Q: The target is a NIPSNAP domain-containing protein, with this sequence: MFYRRKHYIIKSSFIETFNDHFNNTNLPNQLKHGSRLVGRWMRDQKDGTTEVFAIWEYDHYEDYIAIETQIKNDRAHVARIKDWYELHGGRDHVLSEYILEVKNEALEDTVSK

The binder is a 122-residue nanobody, which starts as: QLQLVESGGGLVQPGGSLRLSCEASGFTFSKNLMGWYRQAPGKQRELVAFITSTGKIGYADSVKGRFTISRDNAKNTVYLQMNSLRPEDTAIYYCATVIADYSRGIKVRDYWGKGTPVTVSS

The two are predicted to dock like this:
């Protein structure tokens, strides 16, 4: 098993737009290409930002690499992502004003078997 | 230093065949996904085929049934057998790999060779 955490700090005024984008665009595309979602959660940080993270699982890390290769070469999906950024002021604007931090980190399972 | 050196491109008539080769060095070839991309003049670079270290394969719809990707880990070489070539297959073909780094966060980098030109024309 390979696990990764996708982690974000989002301006709280943008959180509904951000979560709608995930549910309507990113999640269906990830599932289509074979990713499995463990869960996705958010927490208000009480400073005008909201923490969001998701945990994804794969049989092996190379399955993750193959899936990501297919996603970034999915032209219809890439176009939908580009269009979404343009709708919200362009990529540079969104990444400077709304999506303040992005991390993608491998996780180790700590549960004894 | 990571290197990807393509060969086997050239001029071929419609319906013909070519076999592309890519010799790789500077990384652990046997542990990494290898792929072929192509770029026609005035178009975006597109994925043609990939093969994982475990032998999982994917093809672009436009080439399914005509192209075959394979790898030889002993020679650090990936191949693209291109059959039933069409004028629309005319492009520069690039060998590629994906290197992932997990040390502080997952960072995934694509690397490409310089390309080998393929022209399908009468």

Where do the two meet?

A: Mainly along a helical stretch of the target, from Y61 to R75, and on nearby strands carrying F2, R4 and N104 to A106. The nanobody's CDR2 faces the acidic target pair E62 and D63, its CDR3 spans helix and strands, and its framework reaches target N73 and R75. Numbering is sequential along each chain and follows no antibody scheme. Every structure and effect here is a prediction, with no binding measurements behind it.

Q: What does G105N do in the nanobody's CDR3?

A: Its predicted effect is positive, and this design becomes the parent, the one that later substitutions are made in and compared with. G105 only grazes target N104 and E105, and asparagine extends that light contact to K103. A polar side chain may suit this polar strand, but such faint contacts do not settle the reason.

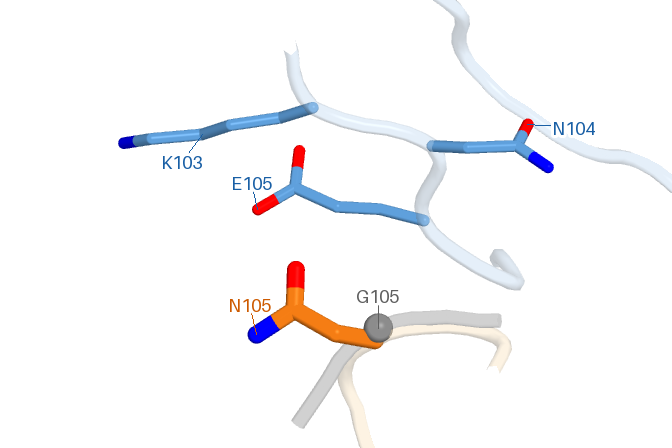
G105N near target K103, N104 and E105, with the old side chain in gray, the new one in orange and target residues in blue. Here and below, any dashes link polar atoms that lie close in one sampled model; a bond that most other predictions lack is treated as absent in the text.

Q: And S53T, in CDR2?

A: Predicted binding is weaker, so serine stays. Threonine keeps both the backbone and side-chain hydrogen bonds to target E62 and also presses against it. Elsewhere, binder L33 loses its packing with target I65, and binder Y37 its hydrogen bond to target N73. The extra methyl group may nudge the nanobody out of position.

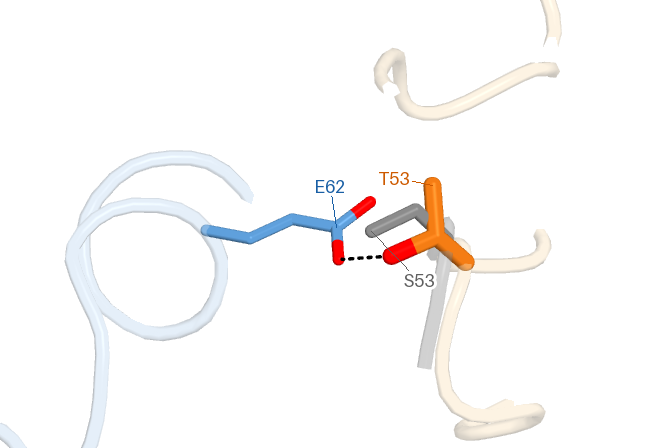
S53T beside target E62.

Q: What about N32D, in CDR1?

A: It is a predicted loss, and the parent stands. Asparagine brushes target E62, while aspartate makes no lasting contact. Binder S53 also loses its backbone hydrogen bond to that glutamate, and binder R104 ends up near the similarly charged target K103. A negative charge is probably unwelcome beside this acidic patch.

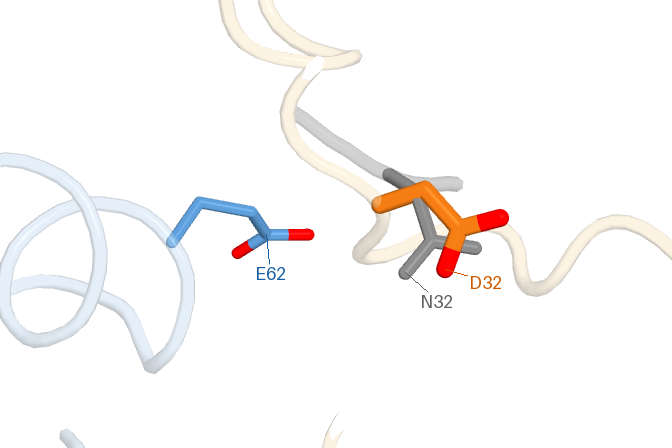
N32D with target E62.

Q: How does T52K fare in CDR2?

A: It is predicted to be strongly deleterious and is not kept. Threonine rests against target E62, but with lysine the complex has no reliably predicted arrangement, so there are no new contacts to interpret. The long side chain may simply not fit, despite its complementary charge.

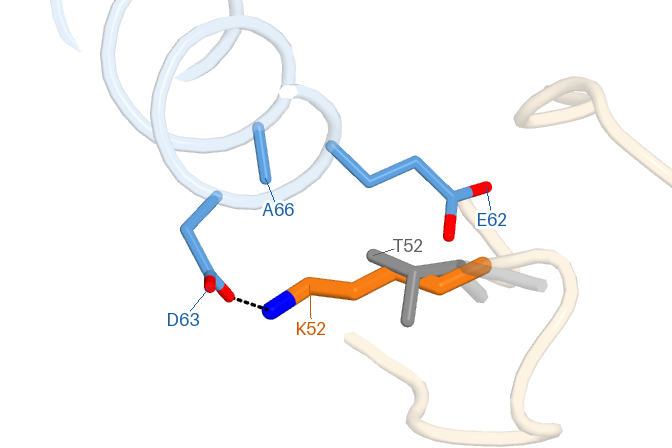
T52K with target E62, D63 and A66.

Q: What happens with F50S, also in CDR2?

A: It is predicted to impair binding, so phenylalanine remains. The ring lies against target A66 and Q70. Serine trades that packing for a hydrogen bond to Q70, and binder L33 loses its hold on target I65. One polar bond apparently cannot replace the ring's coverage of the helix.

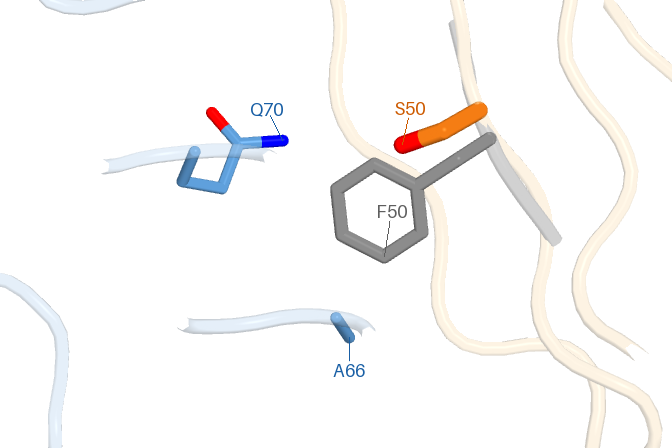
F50S beside target A66 and Q70.

Q: And two CDR1 substitutions together, K31V/L33I?

A: The predicted loss is large, and neither is carried forward. Binder K31 lightly touches target Y61 and E62, while valine touches only E62. Isoleucine at 33 still packs against target I65 and A66, but the backbone hydrogen bond that leucine makes to E62 is gone. Binder L47 gains a backbone hydrogen bond to target N73. Removing a positive charge near an acid could matter, as could branching close to the backbone, but the two substitutions cannot be judged separately.

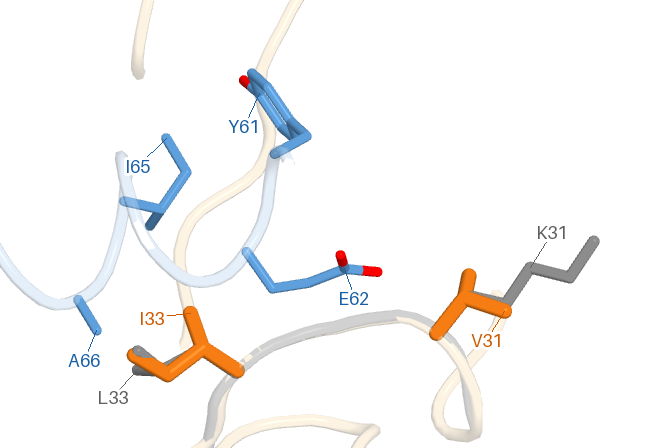
K31V/L33I with target Y61, E62, I65 and A66.

Q: What does T54R do in CDR2?

A: Predicted binding is stronger, and this design becomes the parent. Threonine hardly reaches target E62. Arginine lies against target H60, makes a backbone hydrogen bond to E62 and forms a salt bridge with D63. Its length and positive charge seem well matched to this acidic end of the helix.

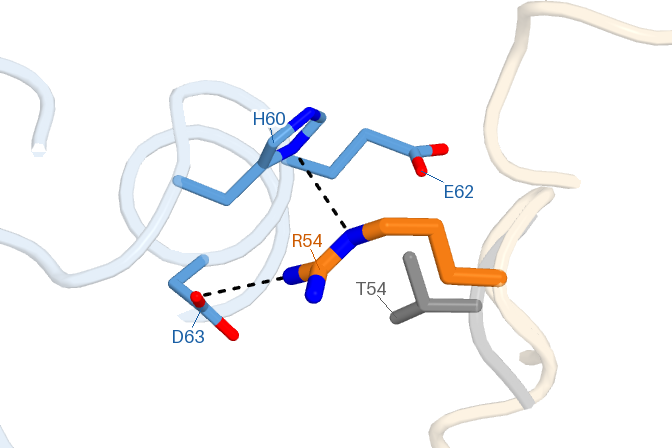
T54R with target H60, E62 and D63.

Q: How about Y102L, in CDR3?

A: It is predicted to be neutral, and the parent keeps tyrosine. The ring contacts target F2, Y61 and A106, and leucine retains F2 and Y61. Hydrophobic contact with those aromatic residues may be most of what this position supplies.

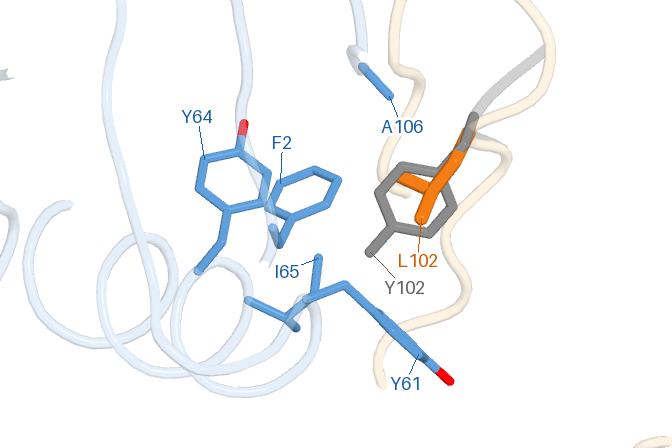
Y102L among target F2, Y61, Y64, I65 and A106.

Q: Back in CDR2, what is the effect of R54Y?

A: The predicted effect is negative, so arginine stays. Tyrosine still lies against target H60, but an ordinary hydrogen bond replaces the salt bridge with D63, and the backbone bond to E62 disappears. A new backbone bond from binder L47 to target N73 does not compensate. This suggests that arginine offers more than bulk, probably through its charge.

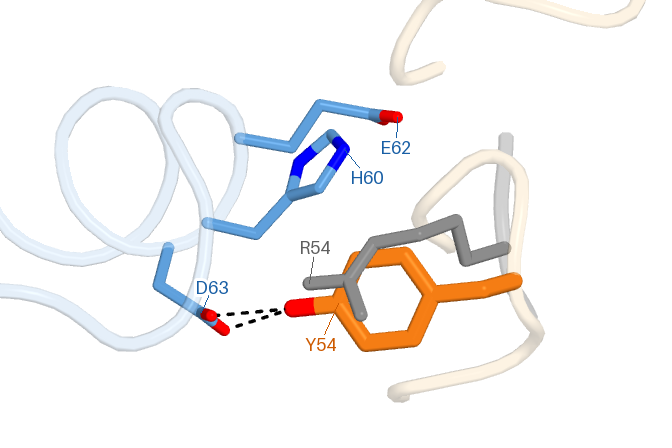
R54Y with target H60, E62 and D63.

Q: What about S53R/V98I, which changes both CDR2 and CDR3?

A: Predicted binding is much weaker, and both are dropped. Arginine forms a salt bridge with target E62 in place of serine's hydrogen bonds, and binder T52 stops packing against that glutamate. Isoleucine at 98 contacts target I65, as valine does, and binder L47 again gains its backbone bond to target N73. Crowding at 53 would agree with the S53T result, though V98I may share the blame.

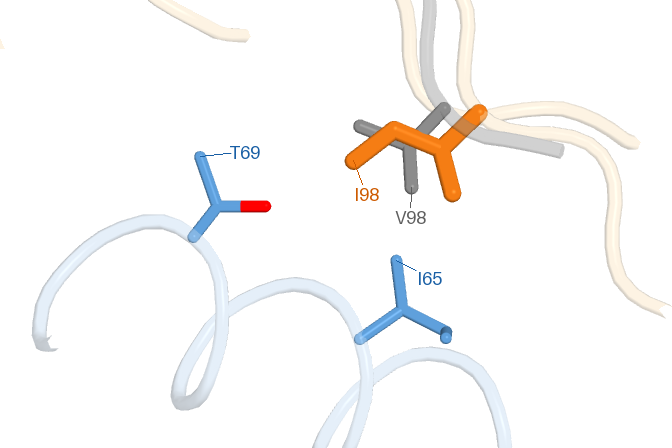
V98I beside target I65 and T69.

Q: And K56H, in CDR2?

A: Predicted binding is essentially unchanged, and lysine stays. Its salt bridge with target D63 gives way to a glancing contact from histidine, so that bridge appears to add little. Binder R54 also pairs with D63 in this parent, which may make it dispensable.

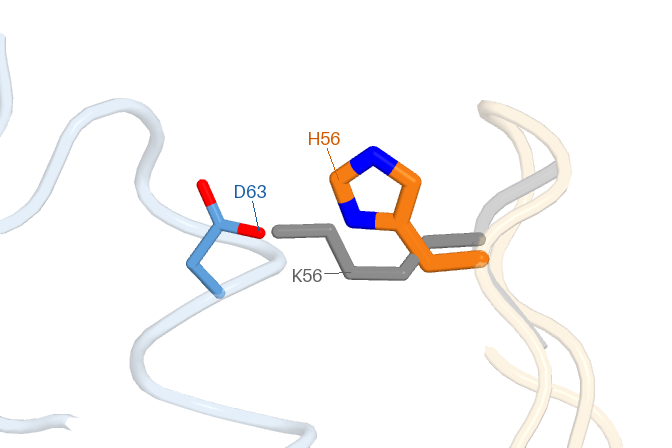
K56H beside target D63.

Q: What comes of S53G/V108I, in CDR2 and CDR3?

A: The pair gives a predicted gain and is carried into the new parent. Glycine gives up serine's hydrogen bonds and only skims target E62, but binder T52 gains a hydrogen bond to that residue and binder R54 now packs against it. At 108, valine contacts target I65 alone, whereas isoleucine also reaches Y64 and E68. Binder L47 loses its packing with target T69. Glycine may let CDR2 settle while isoleucine covers more helix, but neither can be credited alone.

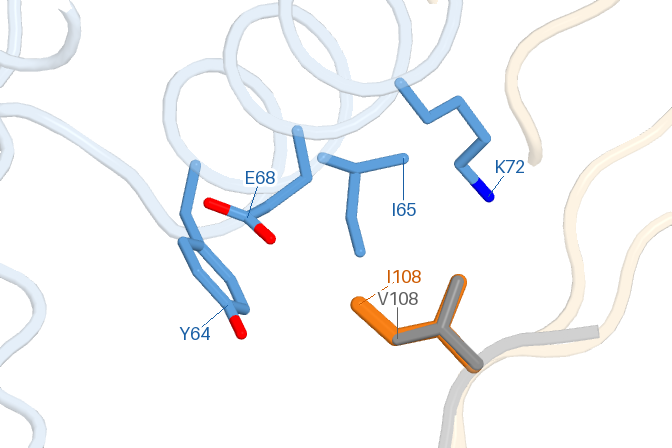
V108I with target Y64, I65, E68 and K72.

Q: What does G53K do to that parent?

A: It brings a large predicted loss, so glycine stays. Lysine presses against target E62 without forming a salt bridge. Contacts shift in CDR3 too, where binder A100 picks up target Y61 and binder Y102 loses target Y64. A long side chain at 53 may change how the whole nanobody sits.

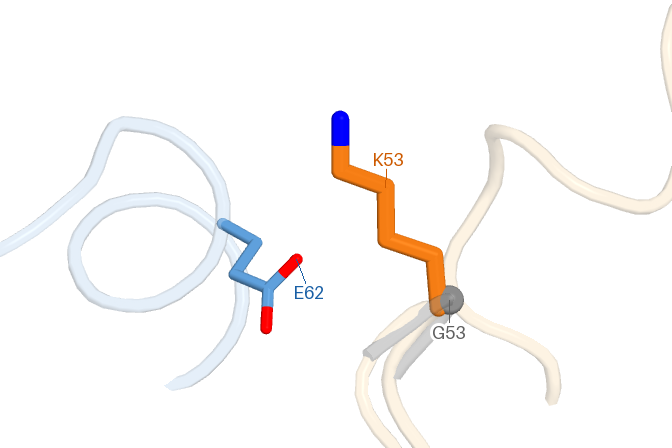
G53K beside target E62.

Q: And K31F/G53D, across CDR1 and CDR2?

A: This design is predicted to impair binding severely and is set aside. Phenylalanine loses lysine's light contacts with target Y61 and E62, while aspartate puts a negative charge beside E62. CDR3 contacts shift as they do with G53K. Charge repulsion is a plausible cause, although the share due to K31F is unknown.

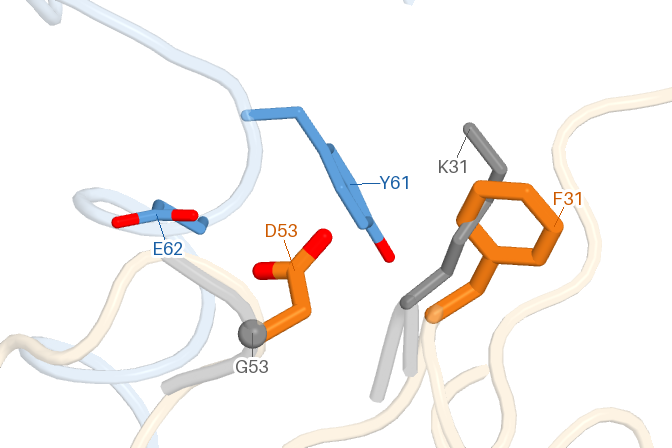
K31F/G53D with target Y61 and E62.

Q: What about an uncharged side chain there, G53M?

A: The predicted effect is strongly negative, leaving the parent unchanged. Methionine packs against target E62, which glycine scarcely meets, and binder Y102 again loses target Y64. Since methionine and lysine both fare so poorly, size is the likelier problem than charge alone.

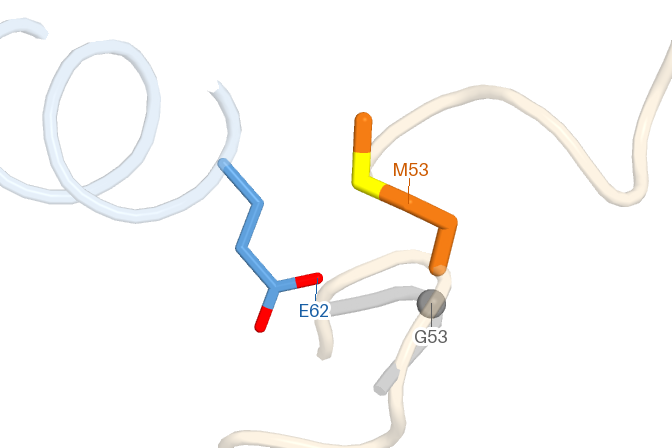
G53M beside target E62.

Q: How does I108K fare in CDR3?

A: It is predicted to be deleterious, so isoleucine remains. Lysine keeps the packing with target Y64 and I65 and forms a salt bridge with E68. Binder L47, G53 and A100 gain contacts too. However, hydrogen bonds vanish between binder R45 and target R75 and between binder T52 and target E62, and binder Y102 comes off target F2. The salt bridge may not repay the cost of placing a charge beside hydrophobic residues.

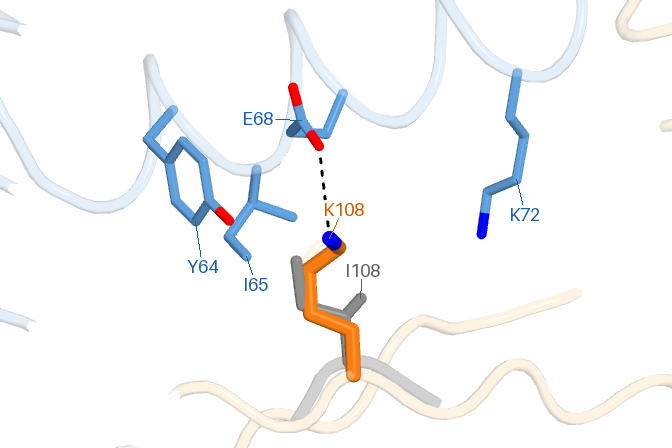
I108K with target Y64, I65, E68 and K72.

Q: And T52A, in CDR2?

A: Predicted binding is weaker, and threonine is kept. It both packs against and hydrogen-bonds to target E62, whereas alanine has no stable contact. Binder K56 also loses its salt bridge with target D63, and binder Y102 its contact with target Y64. Taken with T52K, this suggests a need for a compact side chain that can still reach the glutamate.

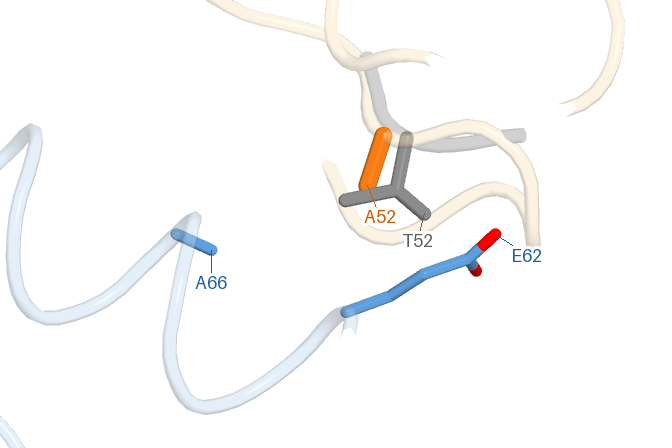
T52A with target E62 and A66.

Q: Which design ranks highest overall?

A: The one carrying S53G/T54R/G105N/V108I. Its predicted binding is much stronger than that of the starting design, and its interface is modelled with confidence. Its sequence is: QLQLVESGGGLVQPGGSLRLSCEASGFTFSKNLMGWYRQAPGKQRELVAFITGRGKIGYADSVKGRFTISRDNAKNTVYLQMNSLRPEDTAIYYCATVIADYSRNIKIRDYWGKGTPVTVSS

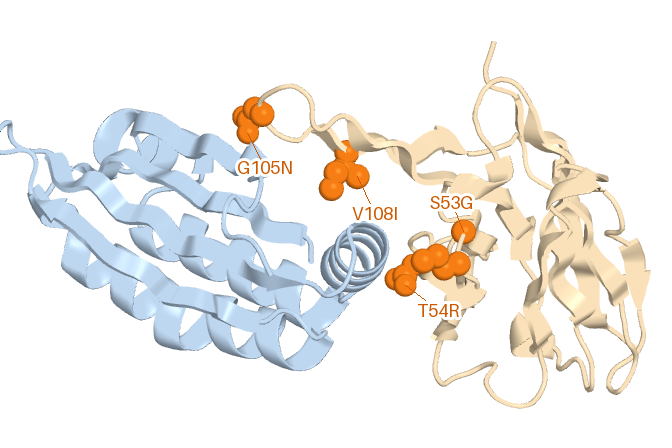
The whole final complex, with the target in pale blue, the binder in pale orange and the side chains that differ from the start as orange spheres.

Q: So what does this target want from a binder?

A: Around target H60, E62 and D63, the predictions favor a close-fitting CDR2, with threonine at 52, a very small residue at 53 and arginine at 54. In the final complex, that arginine engages H60 and E62, while binder K56 supplies the salt bridge to D63.

Along target Y64, I65 and A66, they favor hydrophobic cover from binder L33, F50, V98 and I108. At the target's strands they favor asparagine at binder position 105, which in the final complex bonds to the backbone of target N104, and accept either tyrosine or leucine at 102. Binder I106 also pairs with that strand, while binder D110 and the framework hold target K72, N73 and R75, though no substitution tests these contacts.

The predictions argue against bulk at 53, lysine or alanine at 52, acidic residues near target E62, serine in place of the ring at 50, and lysine at 108. A new salt bridge appears to help only where the side chain fits without disturbing the contacts around it.